The target was the transcription antitermination factor NusB from Allobaculum.

Target sequence: MKQTDRKEKKTLADVLPMEPEALQKGIADLPPIIHDAIKDRLDEIPVYIQEALVQRIQLPRRAMIDYKIPFNRHQMRLLALEAVYQHILLDKDIKKCLFDVLCESNQVDGYLYSLTIGTIENEEKYKEMLSDRLRSDWEFDRLSILEQGILLISCQDLFVNAIPKAVVIDEAVTMAKEYCDDSAPKMINGILDNLEDVAD

Starting nanobody, numbered sequentially along the chain: QVQLVESGGGLVQAGGSLRLSCAASGSIFSINSMGWYRQAPGKERELVAAIILPDDDEYYADSVKGRFTISRDNAKNTVYLQMNSLKPEDTAVYYCAAKTVRRISDYWGQGTQVTVSS

Modelled complex:
């Protein structure tokens, strides 16, 4: 999987110690979903993890799971892509793929469940819809596995999760720019933009 | 079937504020997201802001971040767009849209004109 050349993605090693008062104020200013999840459990979360959250340093997946820190929707899309990728690549049950991606946790957010199990339950329908929008000289199975995964997940977001089309396309293009060949973002944008409703 | 009615557009000087409203009726229980789009003459329609139910997760176009706020009144099935620090570039017809499960296409309102004079 191709990594972007964004200069320094900060890690836990980059966390700076904070004075207690600054940390307390920083915790209060976290996004509400994160704050609500941790405000009554701070003594269960190592101080350096609290400091990382306040400094907006992205936590390792293991730490997010161990300390029950919620993933945002973008993070859940990336987890789903990894699970769907493994499913397609390895012909492995999607539930097992998701279990492995979540570091053997069985705590699964409903959105993430939809993007993985739900996507695969609708896989054949989505392939049909997507194939109608490919150029006549292309077939879905000839796309890279990452391109296939991005497109399938995007269909689930559009059709079942009812995410606005512009948002779905922006997220799909972002994933394609980060992980796929230079031609993929434009192709993915074109395919998704041209999707139409099935007859009511 | 969902019907959307926009209101609140008008003429305002640069730096001013407007609040748009979008009232939804009909099969409203199937709505999973609502948003505001705009279209200036000669330009393509673009998403301005969206709110995704039930968590009211918000999305904003980069051009309006920090100036516009989307919000929802659950009791009235109404979505608002508070537009502050308006610029002439914000001049457009603003459309409310709603998205339901199983449809890729949105339901659209008729649009409301916003004109920002310099």

All structures and binding outcomes described here were computed, and none was measured.

The R103F mutant was predicted to bind much worse than the starting design, the initial template. In the binder's CDR3, Arg103 had formed a salt bridge with the target's Asp197. Phenylalanine cannot pair with a carboxylate, which may explain why no reliable complex emerged.

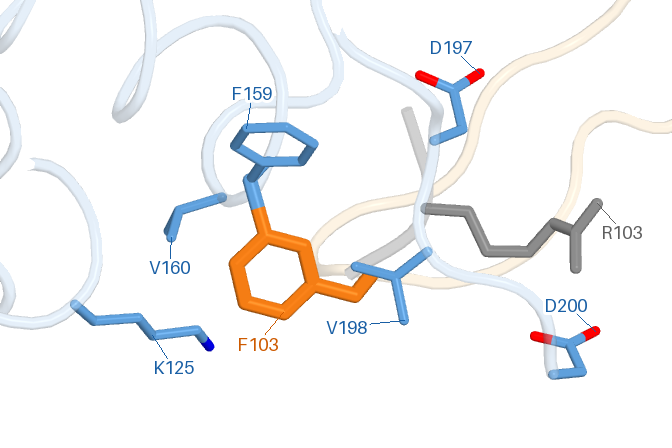
R103F near target Phe159 and Asp197, with the old side chain in gray, the new one in orange and target residues in blue. These views use one predicted model apiece and draw its polar contacts as dashes; the text goes by what most predictions agree on, which may be fewer bonds.

T100N, also in CDR3, was expected to reduce affinity sharply. Thr100 had only grazed the target's Ala162, yet the mutant could not be placed with confidence. So slight a contact did not explain the result.

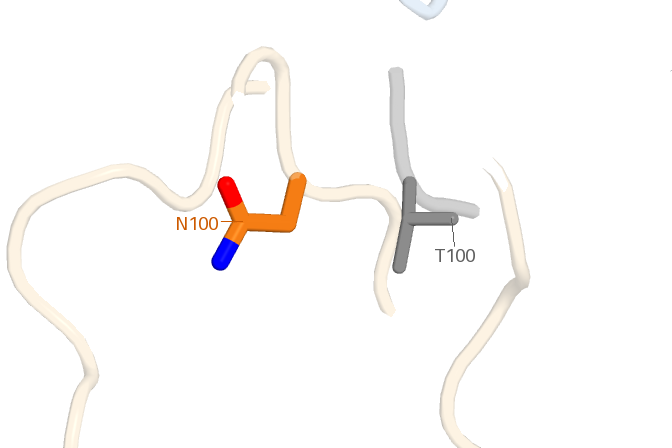
T100N, with no target residue close enough to be drawn.

With R102G in CDR3, the nanobody was predicted to bind better, and this mutant became the template. Arg102 had packed against the target's Phe159 and shared a backbone-to-backbone hydrogen bond with it. Glycine gave up the packing but kept the bond, suggesting that the main chain was what mattered here.

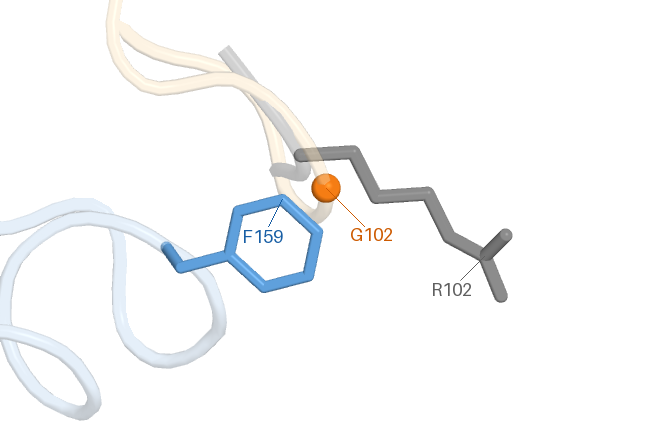
R102G beside target Phe159.

Combining I52R and Y59F in CDR2 with K99G in CDR3 gave a mutant predicted to bind far worse. In the template, Ile52 lay against the target's Ile163 and Pro164, and Tyr59 against Val167. Lys99 hydrogen-bonded to the backbone of target Leu158 and packed against it and Ala162 to Pro164. No credible complex remained, perhaps owing to a charge on a nonpolar patch or the missing lysine, although the effects could not be separated.

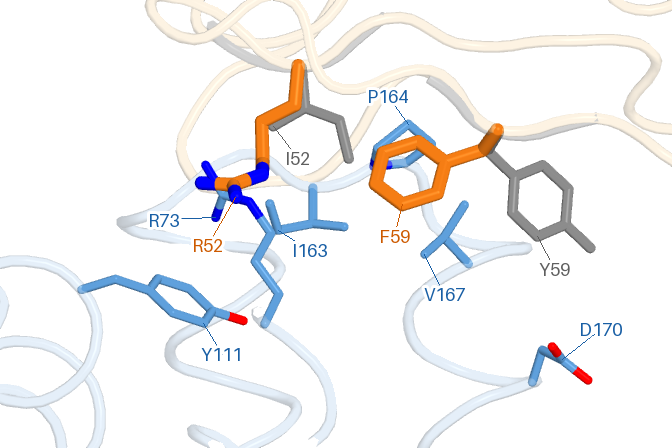
I52R and Y59F overlaid on the template's pose, near target Ile163, Pro164 and Val167.

S33D in CDR1, D55E in CDR2 and R103Y in CDR3 were together expected to reduce affinity greatly. Ser33 had hydrogen-bonded to the backbone of the target's Ala162 and packed against Pro164. Asp55 merely brushed target Arg73, and Arg103 by now only skimmed Leu158, Phe159 and Asp197. The mutant's placement was uncertain, and no single substitution could be blamed.

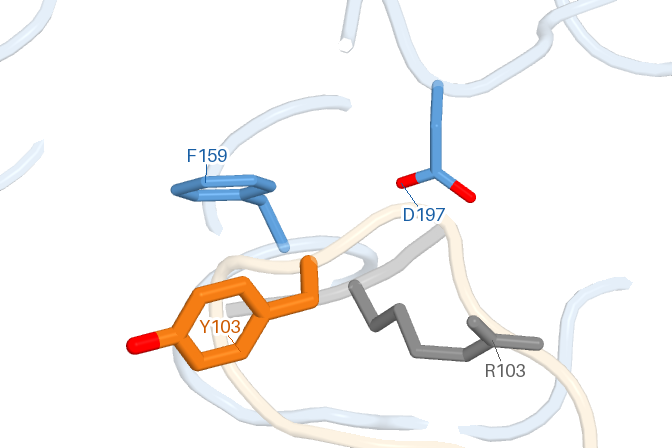
R103Y overlaid on the template's pose, near target Phe159 and Asp197.

The single substitution R103G was predicted to make binding much worse. Although the arginine's contacts were faint, its removal left no dependable binding mode. With both phenylalanine and glycine faring poorly, charge seemed a likelier requirement than size.

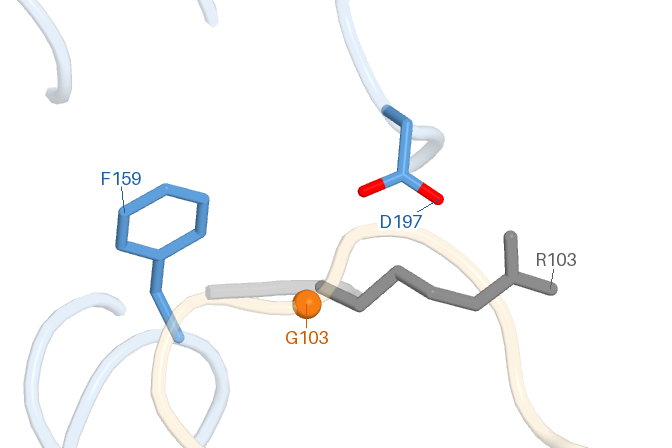
R103G overlaid on the template's pose, near target Phe159 and Asp197.

A mutant carrying S30R in CDR1, I52M in CDR2 and V101P in CDR3 was predicted to bind better and became the template. Neither residue at position 30 touched the target consistently, and Met52 preserved the nonpolar packing on target Ile163 and Pro164. Val101 had rested on target Val160, whereas Pro101 only grazed Phe159, Val160 and Ala162. The binder's Leu53 also gained a backbone hydrogen bond to target Arg73. That bond or a proline-stiffened loop may have helped, but no substitution could be credited individually.

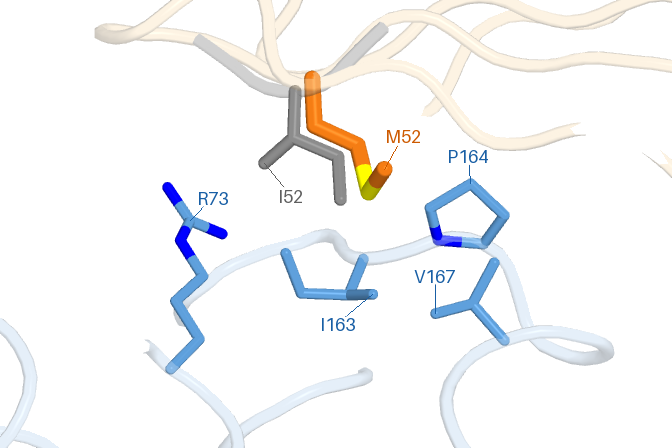
I52M among target Arg73, Ile163, Pro164 and Val167.

A large reduction in affinity was expected from K99A. Lys99 in this template lay along the target's Ala162, Ile163 and Pro164, while alanine reached only Ala162. The binder's Ile104 also lost its packing on target Phe159 and Asp197, so the long side chain probably both covered the target's loop and supported CDR3.

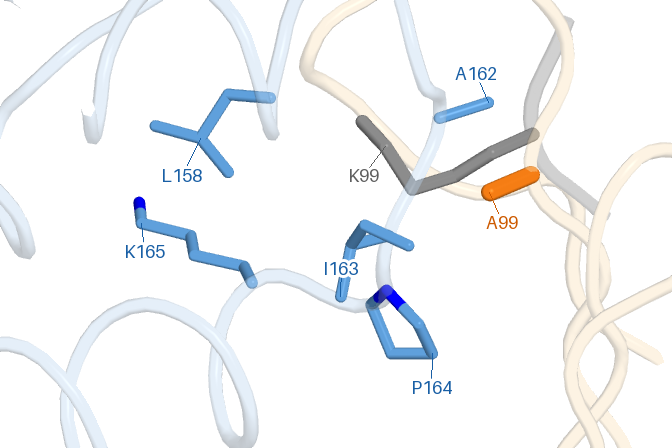
K99A beside target Ala162, Ile163 and Pro164.

The mutant with S33K, L53A and Y59R, spanning CDR1 and CDR2, was predicted to bind far worse. It altered the serine bonded to target Ala162, the leucine whose backbone engaged Arg73 and the tyrosine covering Val167. No convincing complex was found, possibly because long, charged side chains suited this largely nonpolar surface poorly.

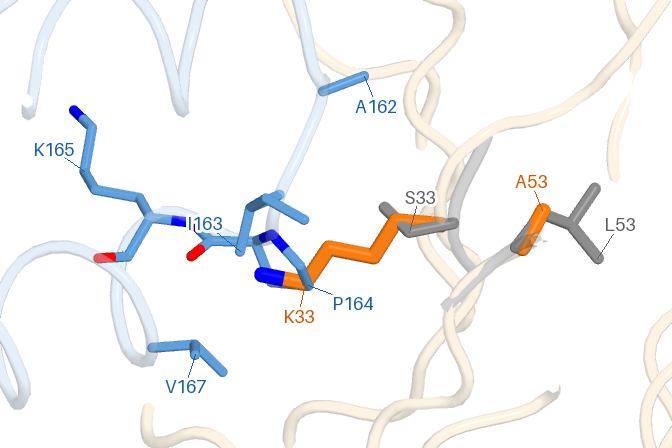
S33K and L53A overlaid on the template's pose, near target Ala162, Pro164 and Val167.

Introducing D55E, Y59E and G102Y together was expected to reduce affinity markedly. Asp55 had scarcely reached target Arg73, but Tyr59 had packed on Val167 and Gly102 had bonded to the Phe159 backbone. A carboxylate facing valine or a ring crowding CDR3 could each account for the absence of a trustworthy complex.

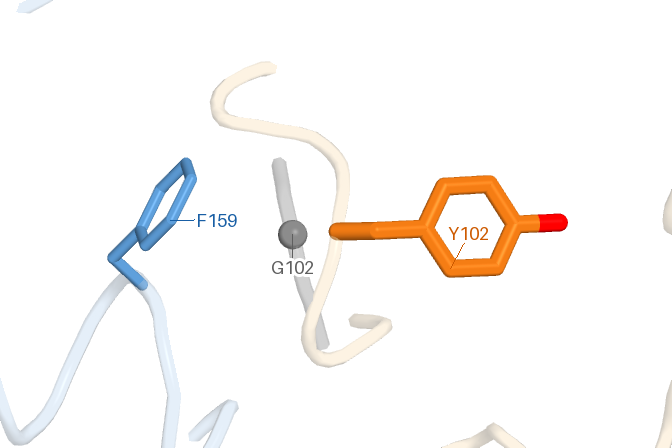
G102Y overlaid on the template's pose, beside target Phe159.

I104M in CDR3 was predicted to bind about as well as the template, which was retained. Ile104 had packed against the target's Met129, Phe159 and Leu195 to Asp197, and methionine instead lay against Met129, Cys155, Leu158, Phe159 and Glu196. The backbone hydrogen bond to target Asp197 persisted, and the binder's Arg103 regained its salt bridge there. This greasy site apparently accepted either hydrophobic shape.

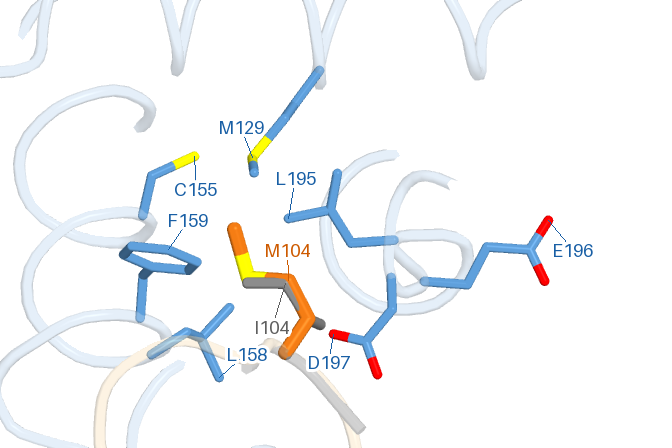
I104M among target Met129, Cys155, Leu158, Phe159 and Glu196.

K99R was expected to enhance affinity and was carried forward into the template. Where lysine had packed along target Ala162 to Pro164, arginine kept the Ala162 contact and hydrogen-bonded to the backbones of Leu158 and Ile163. Its branched guanidinium group was probably better able to bridge their carbonyls. Elsewhere, the binder's Asp57 gained packing on target Arg73, while Ile104 lost its packing on Phe159.

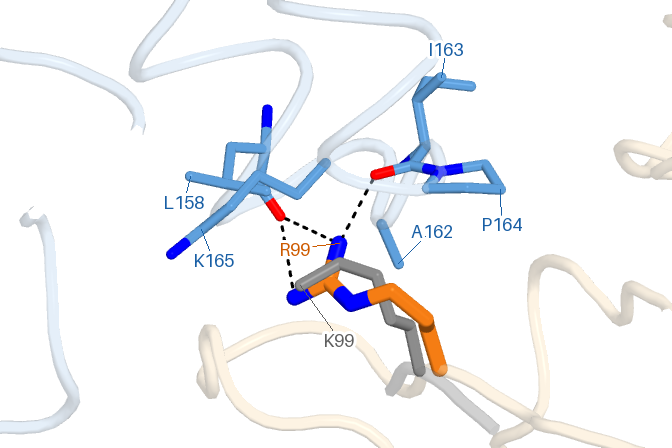
K99R beside target Leu158, Ala162 and Ile163.

On its own, S33D was predicted to make the nanobody bind much worse. The serine's hydrogen bond to target Ala162 and its packing on Pro164 gave way to an uncertain placement. Aspartate normally cannot donate a hydrogen bond, and its charge was probably unwelcome beside a backbone carbonyl.

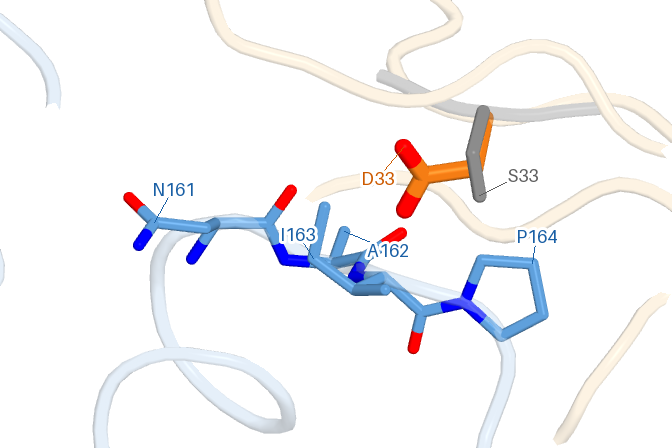
S33D overlaid on the template's pose, near target Ala162 and Pro164.

For I104R, the expected reduction in affinity was large. Ile104 had packed against target Leu158, Leu195 and Glu196 and bonded through its backbone to Asp197, but arginine packed only on Asp200. The binder shifted, with CDR2 gaining contacts to target Arg73 and Val167, while Asn32 and Ser33 lost their hold on Ala162 and Met52 left Ile163. The hydrophobic site presumably could not accommodate the charge.

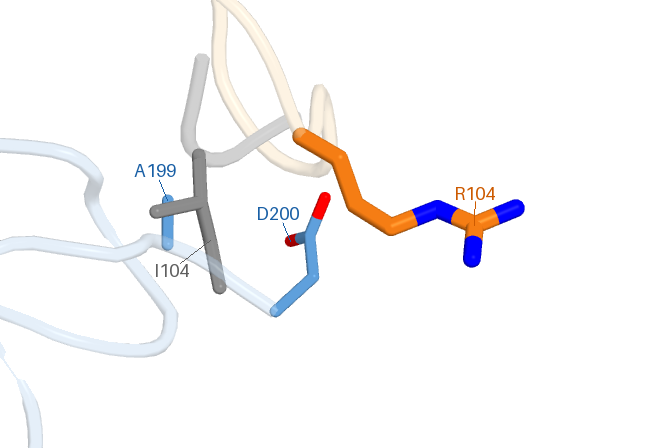
I104R near target Ala199 and Asp200, with the template overlaid on the new pose.

The P101Y mutant was predicted to bind far worse. Proline had lightly touched target Phe159, Val160 and Ala162, and tyrosine only skimmed Val160 and Asn161. Among binder residues, Asp55 gained packing on target Arg73 and Arg99 a salt bridge with Asp197, but Asn32, Met52 and Asp57 lost packing on Ala162, Pro164 and Arg73, respectively. A bulky ring, where valine and proline had both fitted, may have disturbed the binder's seating.

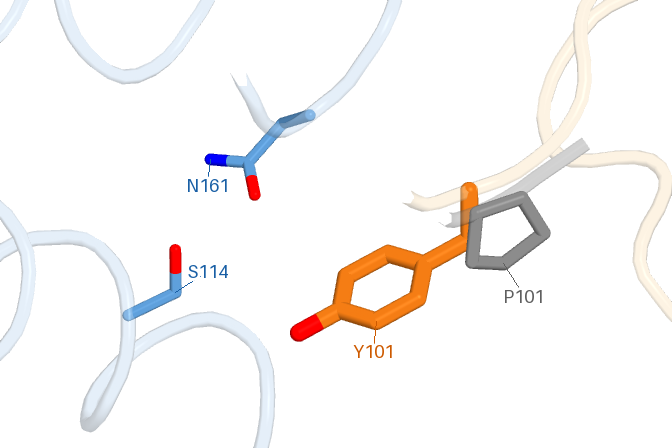
P101Y near target Ser114 and Asn161, with the template overlaid on the new pose.

R103N was expected to reduce affinity steeply. The arginine's marginal contacts with target Leu158, Phe159 and Asp197 did little to explain why the mutant lacked a reliable complex. Polarity alone seemed insufficient, consistent with a need for positive charge near the target's acidic tail.

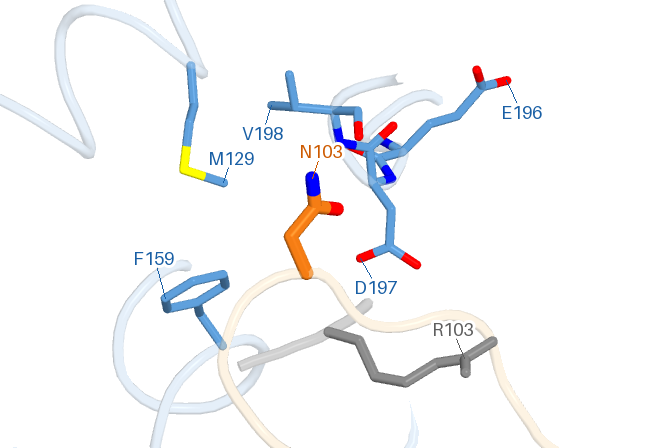
R103N overlaid on the template's pose, near target Phe159, Glu196 and Asp197.

Much worse binding was predicted for the combination of S33G, T100D and G102L. It removed the hydroxyl bonded to target Ala162, put a charge where threonine had grazed that residue, and enlarged the glycine bonded to Phe159. Any of these might have prevented a well-defined complex.

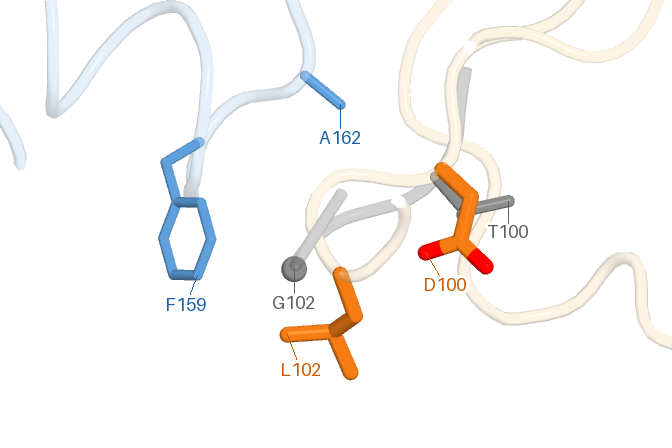
G102L and T100D overlaid on the template's pose, near target Phe159 and Ala162.

The best design overall carried S30R, I52M, K99R, V101P and R102G. It was predicted to bind far better than the starting nanobody, although confidence in its modelled interface was only moderate.

Final sequence: QVQLVESGGGLVQAGGSLRLSCAASGSIFRINSMGWYRQAPGKERELVAAIMLPDDDEYYADSVKGRFTISRDNAKNTVYLQMNSLKPEDTAVYYCAARTPGRISDYWGQGTQVTVSS

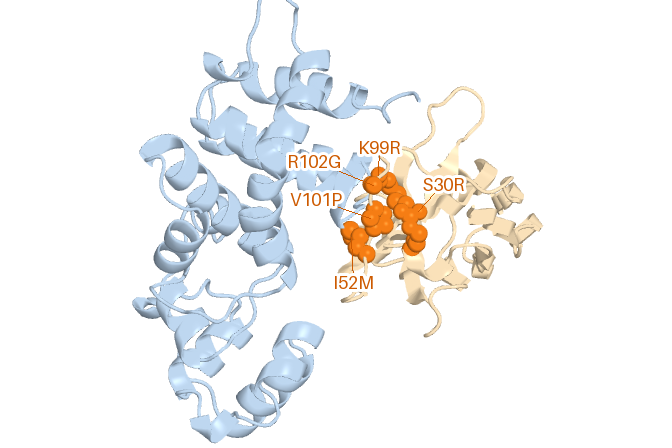
The final complex, with the target in pale blue, the binder in pale orange and side chains differing from the start as orange spheres.

The predictions favored a binder that engaged the exposed backbone of the target from Leu158 to Ile163. This called for a small hydrogen-bond donor at binder position 33, a long donor at 99, best of all arginine, and glycine at 102. Hydrophobic side chains covered the neighboring surface, with Met52 on target Ile163 and Pro164, framework Leu47 on Ala166 and Tyr59 on Val167, while isoleucine or methionine at 104 suited the site around Leu158. At the edges, the binder's Asp55 and Asp57 formed salt bridges with target Arg73, and Ile104 and Ser105 hydrogen-bonded to Asp197. The predictions also favored keeping Thr100 and Arg103 despite their faint contacts, and avoiding aspartate at 33, a truncated side chain at 99, a bulky ring at 101 and a positive charge at 104.